# Designing a minibinder for a DUF192 domain-containing protein

How can a small protein grip a surface that mixes exposed backbone, aromatic rings and charged side chains? Polar groups need partners to replace the water they lose, while nonpolar groups need a close fit. That is the problem posed by this site on a DUF192 domain-containing protein from Cyanophyceae.

Target sequence: MPHALHRHRLAAALLGLGLTGGAVALADPPPSRQPPPQWLPLEARWCPEPGRCIALEVADEPHEQAKGLQLRPALPPLRGMWFPFPRPTVARFWMHRTPEPLDMLFVAGGRVVAIETAAQPCPHLPCPSYGPAQRVEGVLELAAGQGAAQGIAVGTPVVIEPLQISPPQGAHP

Starting 64-residue binder: GQLLYLEKITDTKKDAKKYAKEKLEDDPDLLYFVIERNDGKYYVYSNPDADEETKKILLEQLER

Structure prediction before any mutation:
């Protein structure tokens, strides 16, 4: 078997250069590097009605607040995410790549001061943003419709309490 | 949803768009975009949800 075929025609591996270069350029880039959805432990609760409590994930660090519920499936009933601020702030939220609609409850002075009911998913920019012009101490996000289901309105008192229970083990996303 | 970070407030849309475009071109990790509020000012916000397609869309919108 002639080894010369390997050397000379493999040096003419120029065959692949143009095609490989073009094909490689068309096949790049790798899949998007979107961060995965965030899952935080249930650390708090709010009971707007005695005996009917909402268990809360707490997003209290900047990177947790920036991720929120992005890419998350629907929250179950009586589940939410609490976004506390160390100082009252004018908070803006959006729904970019949040796949399920949410109720947003803006909290100041221990009370709900504004509600965005059923903020809709926004898979592609431009996206609307939500939030009142006043400073708030935090924001609660619930599955859309849970505000009404729990009788929550502007003026509803908000008392966020620690949960004594560890996060569920092997549980439920 | 997600919290948006306020980066800059300007008196004109032109200044806000300029700031956001420069930041989008310079920052690989953050999105930047402009919101007009009821006070007649322009607010530039950021969020760490960057990818190349989303940044291209925002740059195109800022060129208008």
């Amino acid at each position: 078997m002639p080894h010369a075929l390997h050397r000379h025609r493999l040096a003419a591996a120029l065959l692949g250069l143009g095609l490989t270069g073009g094909a490689v350029a068309l096949a790049d880039p790798p899949p998007s590097r979107q961060p995965p959805p965030q899952w935080l432990p249930l650390e708090a609760r709010w009971c707007p009605e005695p005996g009917r409590c909402i268990a809360l994930e707490v997003a209290d660090e900047p990177h947790e607040q920036a991720k929120g519920l992005q890419l998350r499936p629907a929250l179950p009933p009586l589940r939410g995410m609490w976004f506390p601020f160390p100082r009252p702030t004018v908070a803006r939220f959006w729904m970019h790549r949040t796949p399920e609609p949410l109720d947003m409850l803006f909290v100041a002075g221990g009370r709900v001061v504004a509600i965005e009911t059923a903020a809709q998913p926004c898979p592609h920019l431009p996206c609307p943003s939500y939030g009142p012009a006043q400073r708030v101490e935090g924001v609660l996000e619930l599955a859309a419709g849970q505000g009404a289901a729990q009788g929550i309105a502007v003026g509803t008192p908000v008392v966020i309490e620690p949960l004594q229970i560890s996060p569920p083990q092997g549980a439920h996303p | 949803g997600q919290l948006l970070y306020l980066e800059k407030i300007t008196d004109t849309k032109k200044d806000a768009k300029k700031y956001a475009k420069e930041k989008l071109e310079d920052d690989p990790d953050l999105l930047y975009f402009v919101i007009e509020r009821n006070d007649g000012k322009y607010y530039v916000y950021s969020n760490p949800d960057a990818d190349e397609e989303t940044k291209k869309i925002l740059l195109e919108q800022l060129e208008r």

All structures and binding outcomes here are computed predictions, with none measured in the laboratory.

Initially, the binder's first four residues hydrogen-bond through their backbone to the target's Leu69, Glu141, Trp94, Gln65 and Arg92. Binder Leu31, Phe33 and Asn47 also gather around target Trp94, while binder Asp49 and Asp51 form salt bridges with target Arg97. Every mutation is in the binder, and each variant is compared with the incumbent, the best design so far.

## Aspartate 49 to glutamate, aspartate 51 to isoleucine

Q: What happens when one loop acid grows and another turns nonpolar?

A: The variant is far inferior by the score. Glu49 preserves the bonds to target Gln70, His96 and Arg97, but Ile51 trades a salt bridge for packing against target Pro35 and Arg97. Binder Thr54 also loses its bond to Arg97. Weakened polar pairing may contribute, though neither mutation is isolated.

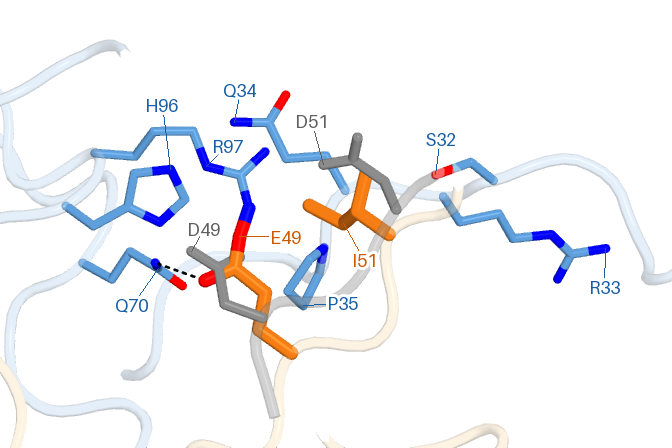
Aspartate 49 to glutamate and aspartate 51 to isoleucine near target Gln70, His96 and Arg97, with old side chains gray, new ones orange and target residues blue. The close-ups each come from a single predicted structure, whose polar contacts are dashed; the description keeps to bonds found in a majority of the models.

## Leucine 4 to arginine, arginine 37 to lysine, aspartate 49 to serine

Q: How does this shift toward positive charge fare?

A: By the score it is far inferior, and the binder finds no reliable placement. Leu4 normally rests against target Arg92, Phe93 and Trp94, where arginine could be repelled. Ser49 cannot replace the salt bridge, and Lys37 remains positive.

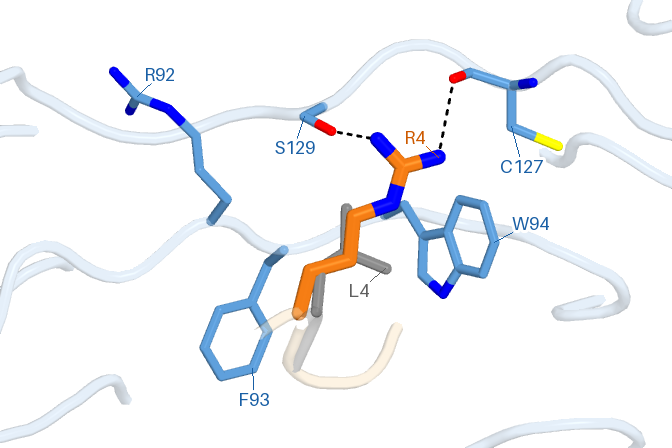
Leucine 4 to arginine beside target Arg92, Phe93 and Trp94.

## Threonine 54 to asparagine

Q: What does an amide do in the second helix?

A: It is superior by the score and joins the incumbent. Asn54 still touches target Leu125 but gives up threonine's hydrogen bond to target Arg97. Binder Gln2 gains one to target Thr98, so the benefit may be indirect.

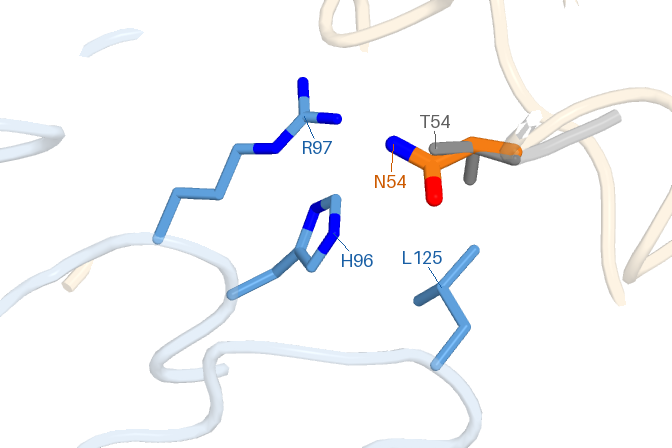
Threonine 54 to asparagine near target His96, Arg97 and Leu125.

## Aspartate 49 to tyrosine, aspartate 51 to tyrosine

Q: How do two rings compare with the loop's acids?

A: They are inferior by the score. Both salt bridges to target Arg97 disappear and the binder shifts. Tyr49 meets target Pro35, Ala66 and Lys67, and Tyr51 meets target Gln34, but this packing apparently fails to compensate.

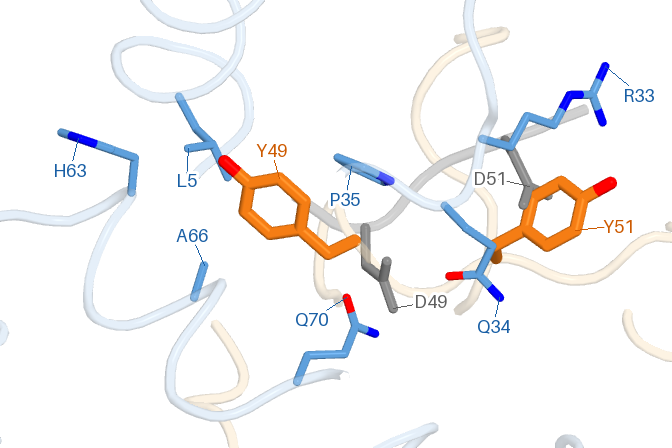
Aspartates 49 and 51 to tyrosine near target Gln34, Pro35, Ala66 and Gln70.

## Phenylalanine 33 to tyrosine

Q: What follows from adding a hydroxyl on the second strand?

A: The result is inferior by the score. The ring still touches target Trp94, but binder Asn47 loses that contact and binder Leu4 leaves target Phe93. The hydroxyl may disturb a snug nonpolar cluster.

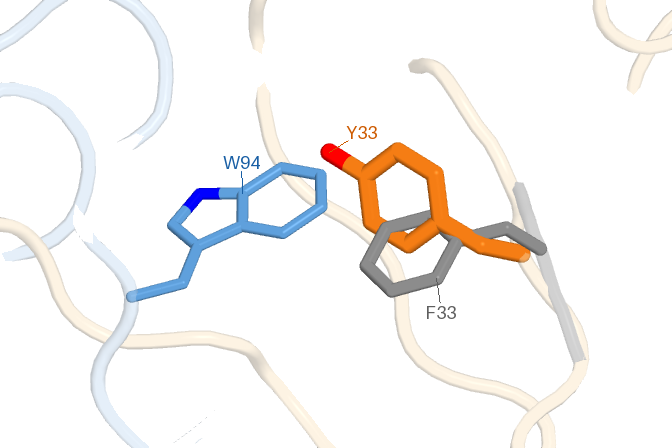
Phenylalanine 33 to tyrosine beside target Trp94, with the old binder overlaid on the new pose.

## Tyrosine 45 to lysine, aspartate 49 to glutamate

Q: What comes of a third-strand lysine and a longer loop acid?

A: This pair is far inferior by the score, with no dependable pose. Tyr45 lies against target Arg92, so lysine plausibly replaces packing with repulsion. Glu49 keeps its charge, but also appears in an earlier losing variant and cannot be cleared.

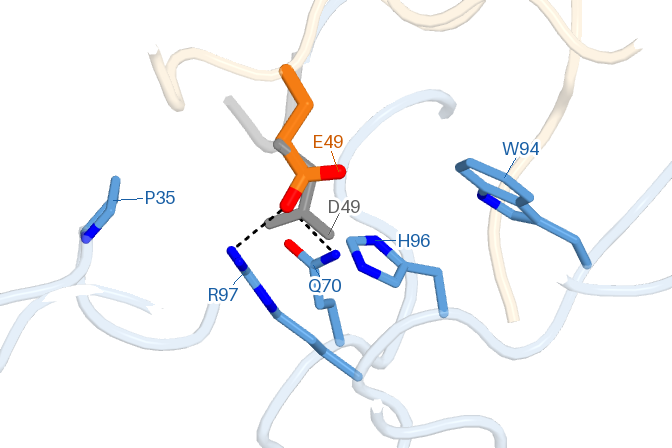
Aspartate 49 to glutamate near target Gln70, His96 and Arg97.

## Leucine 31 to alanine

Q: How does a smaller second-strand side chain perform?

A: Alanine is far inferior by the score. It cannot reach target Trp94 as leucine does, and binder Gln2 loses its bond to target Thr98. Leucine's bulk may support the surrounding structure as well as touching the target.

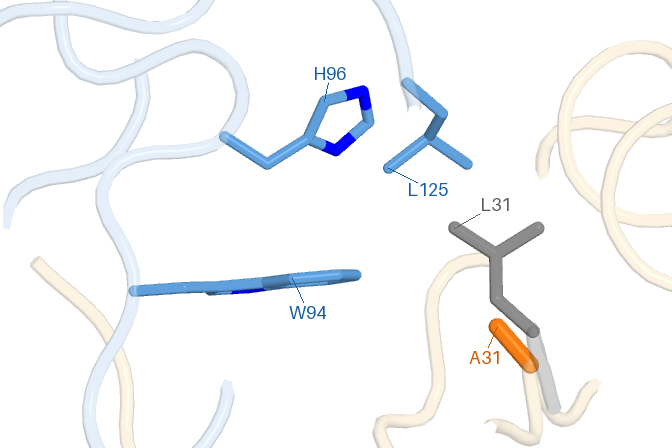
Leucine 31 to alanine near target Trp94, His96 and Leu125.

## Aspartate 51 to isoleucine, glutamate 52 to glutamine

Q: What if two charges vanish where the second helix begins?

A: By the score, the variant is far inferior. Position 51 loses its salt bridge to target Arg97, and neither new residue holds a steady contact. The binder moves, and its Asp49 releases target Gln70 and His96. Both Ile51 variants lose, suggesting that isoleucine suits this loop poorly.

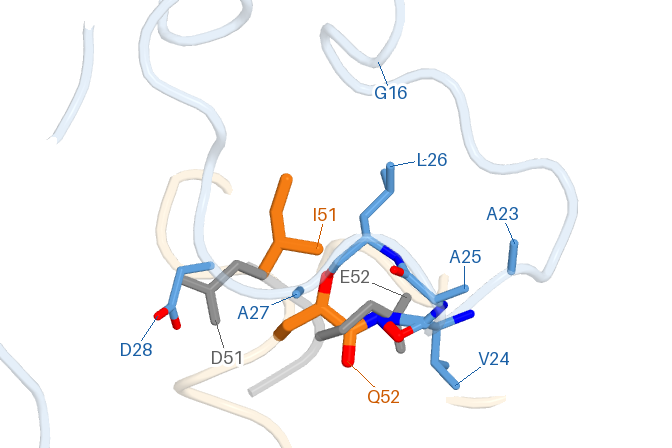
Aspartate 51 to isoleucine and glutamate 52 to glutamine, with target Ala23 through Asp28 drawn and the old binder overlaid on the new pose.

## Tyrosine 5 to phenylalanine, glutamate 7 to glutamine

Q: How does the first strand respond to shedding a hydroxyl and a charge?

A: The variant is superior by the score, and both mutations carry forward. Phe5 settles against target Pro62 and Ala66, a nonpolar patch that Tyr5 does not steadily touch. Position 7 has no lasting contact before or after. The ring offers the visible explanation, though the pair shares the credit.

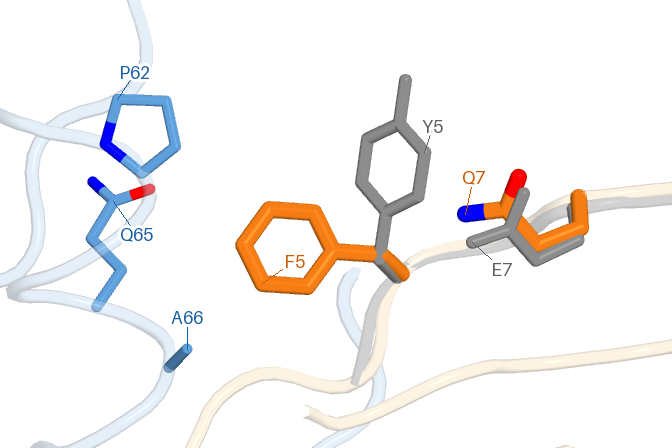
Tyrosine 5 to phenylalanine and glutamate 7 to glutamine, with target Pro62, Gln65 and Ala66.

## Leucine 4 to glutamine, phenylalanine 5 to tyrosine, isoleucine 35 to methionine

Q: What do a more polar N-terminal segment and a flexible second-strand residue yield?

A: They yield a design far inferior by the score. Gln4 bonds to target Ser129, and Met35 packs more closely there. However, Gln4 loses target Phe93 and Tyr5 loses target Ala66. The new hydrogen bond apparently cannot offset these and other losses.

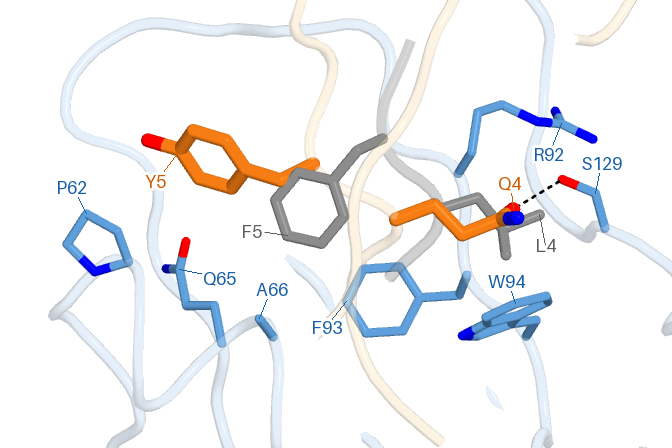
Leucine 4 to glutamine and phenylalanine 5 to tyrosine near target Pro62, Ala66, Phe93 and Ser129.

## Phenylalanine 5 to tyrosine, phenylalanine 33 to alanine

Q: What happens when one ring gains a hydroxyl and another is removed?

A: The outcome is far inferior by the score. Tyr5 swaps packing on target Pro62 for a bond to its backbone. Ala33 still touches target Trp94 but offers much less surface, possibly leaving a cavity.

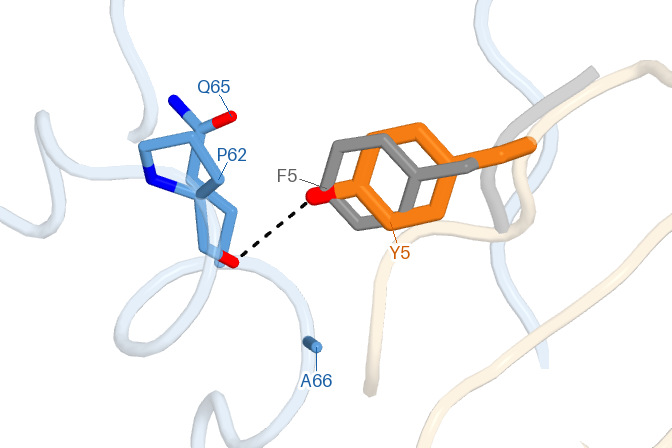
Phenylalanine 5 to tyrosine beside target Pro62, Gln65 and Ala66.

## Leucine 3 to methionine, arginine 37 to leucine, asparagine 47 to tyrosine

Q: How does this trio, spanning the N-terminus and two strands, compare?

A: It is superior by the score and becomes the incumbent. Leu37 packs against target Arg92 and Ala133, removing a positive charge from that neighborhood. Tyr47 retains asparagine's bond to the target Ala66 backbone and its Trp94 contact, adding packing on Ala66. Met3 keeps target Gln65, Phe85 and Phe93 but loses Ala91. The pose shifts too, so individual contributions are uncertain.

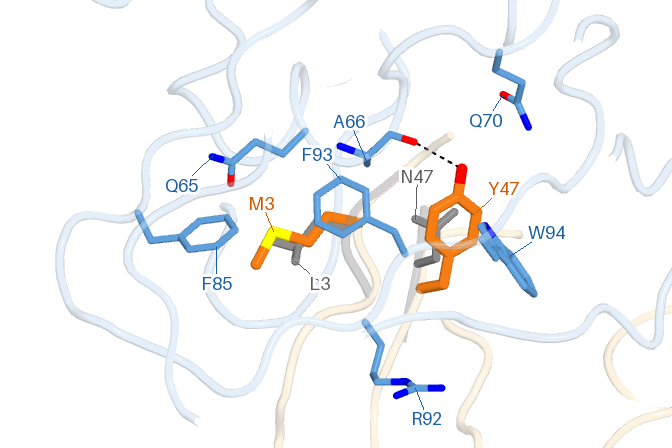
Leucine 3 to methionine and asparagine 47 to tyrosine near target Ala66, Phe85, Phe93 and Trp94.

## Leucine 30 to tyrosine, phenylalanine 33 to methionine

Q: What results when the second strand gains one ring and loses another?

A: The design is superior by the score, and both mutations stay. Unlike leucine, Tyr30 engages target Asp28 and Pro29, bonding to the proline's backbone. Met33 maintains nonpolar contact with target Trp94. The binder repositions, bringing its Ile57 and Leu58 against target Leu125, so a broader interface may explain the gain.

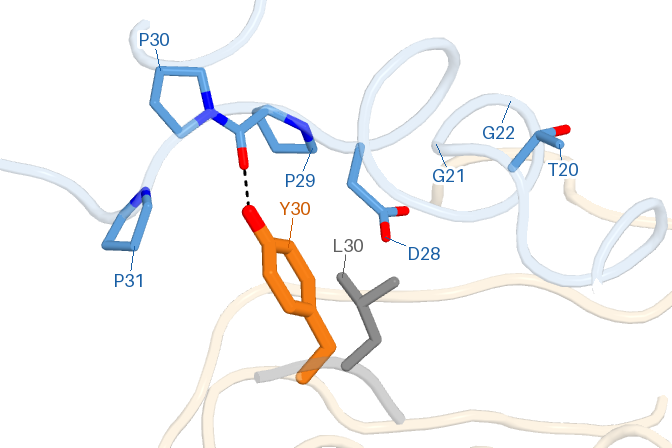
Leucine 30 to tyrosine beside target Asp28, Pro29 and Pro30.

## Leucine 6 to valine, isoleucine 35 to threonine

Q: How do two smaller strand residues fare?

A: By the score they are inferior. Position 6 only grazes the target either way, while Thr35 loses most of isoleucine's contact with target Arg92. Binder Tyr45 exchanges its bond to the target Val90 backbone for one to Ser129. Reduced nonpolar bulk may loosen this edge.

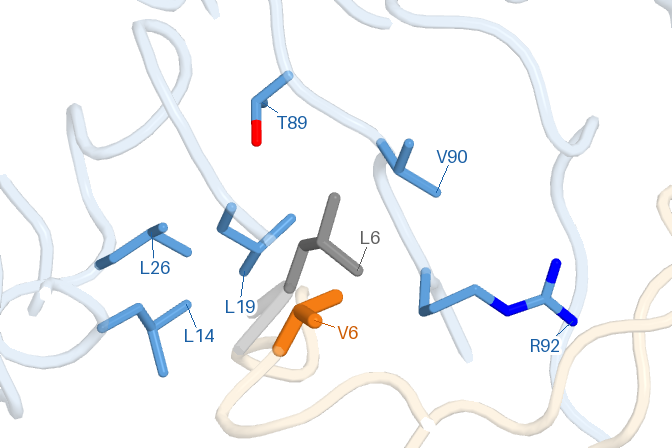
Leucine 6 to valine near target Thr89, Val90 and Arg92.

## Glycine 1 to proline, glutamine 7 to arginine, leucine 31 to lysine

Q: What do an N-terminal ring and two added positive charges bring?

A: The combination is far inferior by the score. Pro1 touches target Trp94 but forfeits glycine's backbone bonds to target Leu69 and Glu141, perhaps because its ring restricts the fit. Arg7 loses the bond that Gln7 now makes to target Asp28, and Lys31 loses leucine's faint contacts. The binder shifts, and its Gln2 sheds several partners.

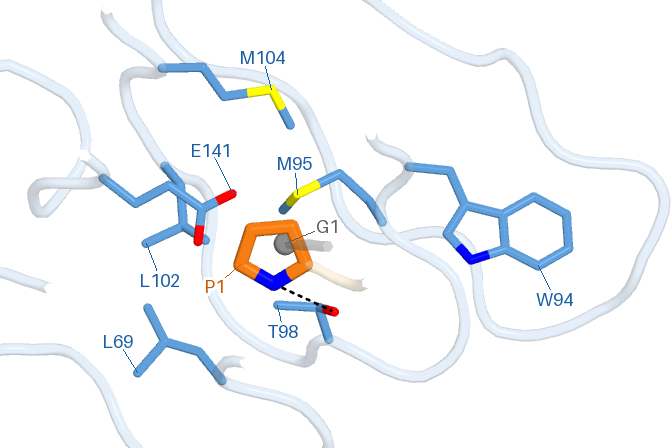
Glycine 1 to proline near target Leu69, Trp94 and Glu141.

## Methionine 3 to leucine, aspartate 27 to histidine

Q: What follows from restoring leucine and replacing a loop acid?

A: The variant is about level by the score, so the incumbent stands. Leu3 keeps methionine's contacts and regains target Ala91. His27 removes a like charge near target Asp28 without finding a partner. Unless the effects cancel, position 3 accepts either nonpolar residue.

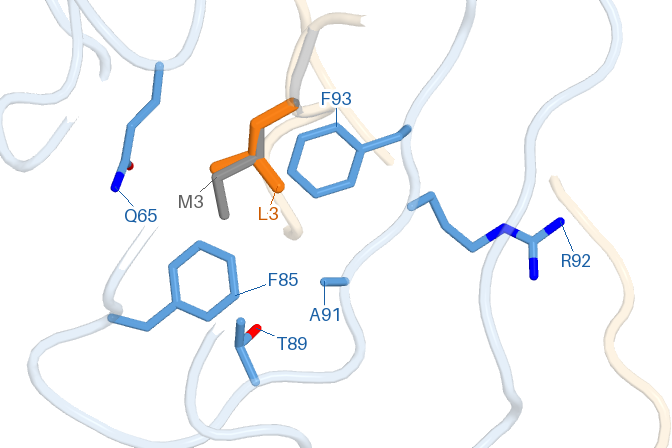
Methionine 3 to leucine near target Gln65, Phe85, Ala91 and Phe93.

## Tyrosine 19 to tryptophan, tyrosine 30 to glutamate, tyrosine 32 to arginine

Q: What if one helix tyrosine grows and two strand tyrosines become charged?

A: This design is far inferior by the score. Glu30 abandons target Asp28 and Pro29, possibly repelled by the acid. Arg32 loses tyrosine's hydrogen bond to Asp28 and, despite its opposite charge, forms no steady salt bridge. Position 19 has no stable target contact in either form.

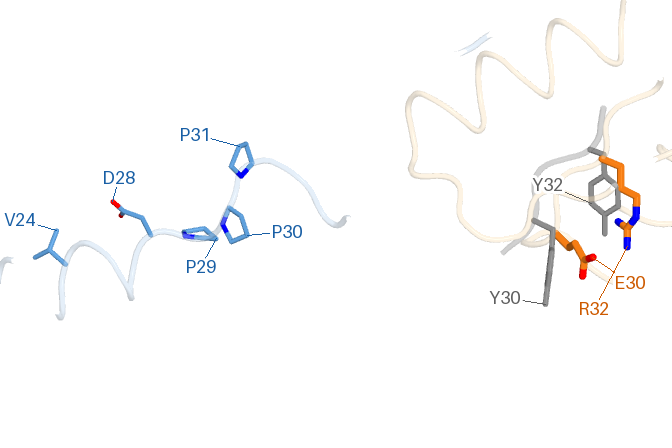
Tyrosine 30 to glutamate and tyrosine 32 to arginine near target Asp28 and Pro29.

## Tyrosine 43 to valine, tyrosine 45 to glutamine, serine 46 to asparagine

Q: How does a remodeled third strand perform?

A: It is far inferior by the score and has no convincing placement. In the incumbent, Tyr43 covers target Val90, Tyr45 bonds to that residue's backbone and lies on Arg92, and Ser46 bonds to target Asp28. Removing both rings probably costs substantial packing.

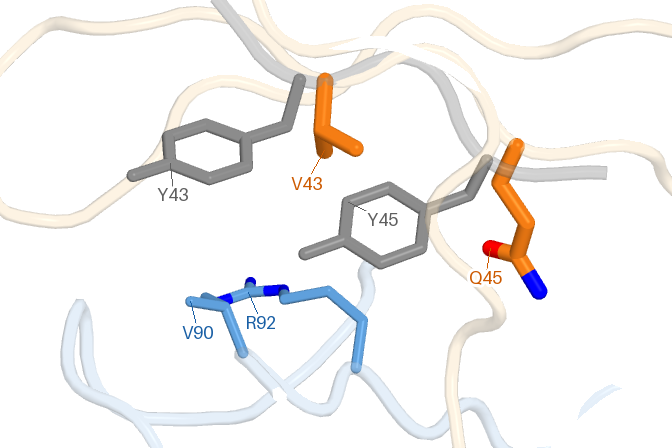
Tyrosine 45 to glutamine and tyrosine 43 to valine near target Val90 and Arg92, with the variant overlaid on the earlier pose.

## Proline 48 to alanine

Q: What does alanine do at the third strand's end?

A: By the score, it is far inferior. Proline contacts target Pro29 and Ala66, whereas alanine only brushes Pro29. Binder Tyr47 also leaves Ala66 for target Gln70 and His96. Proline's rigid ring probably both fills space and positions its neighbor.

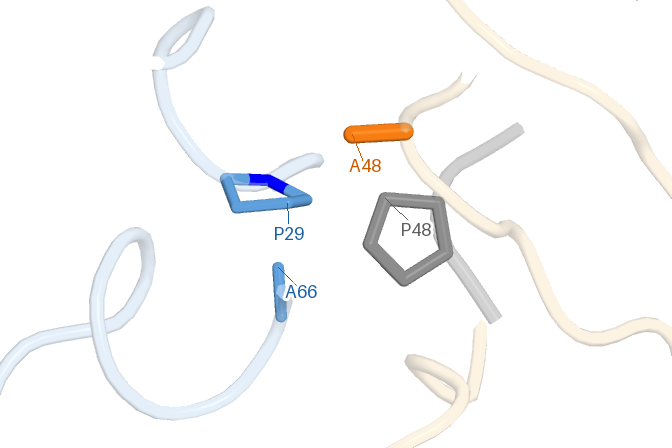
Proline 48 to alanine near target Pro29 and Ala66.

## What this target wants

The best design carries Met3, Phe5, Gln7, Tyr30, Met33, Leu37, Tyr47 and Asn54. It is far superior by the score to the start, with a confidently predicted interface.

Final binder: GQMLFLQKITDTKKDAKKYAKEKLEDDPDYLYMVIELNDGKYYVYSYPDADEENKKILLEQLER

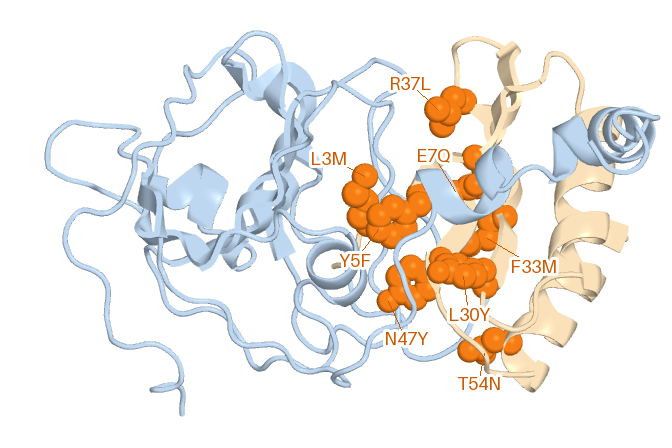
The final complex, with the target pale blue, the binder pale orange and mutated side chains as orange spheres.

The predictions favor an N-terminus that pairs with the target backbone: Gly1, Gln2, methionine or leucine at 3, and Leu4. They favor nonpolar packing from binder Phe5 and Pro48 near target Ala66, and from binder Met33 and Tyr47 on target Trp94, with Leu31 retained nearby. Binder Ile35, Leu37, Tyr43 and Tyr45 cover the target's Val90 and Arg92 patch. Neutral polar groups on binder Gln7, Tyr30, Tyr32 and Ser46 engage target Asp28 and Pro29, while the second helix rests on target Leu125.

The predictions discourage positive charge near target Arg92, proline at binder position 1, tyrosine at 5 or 33, and alanine at 31, 33 or 48. They also favor keeping binder Asp49 and Asp51, although neither holds a steady contact in the final model. Many of these preferences come from combined mutations and remain tentative for individual residues.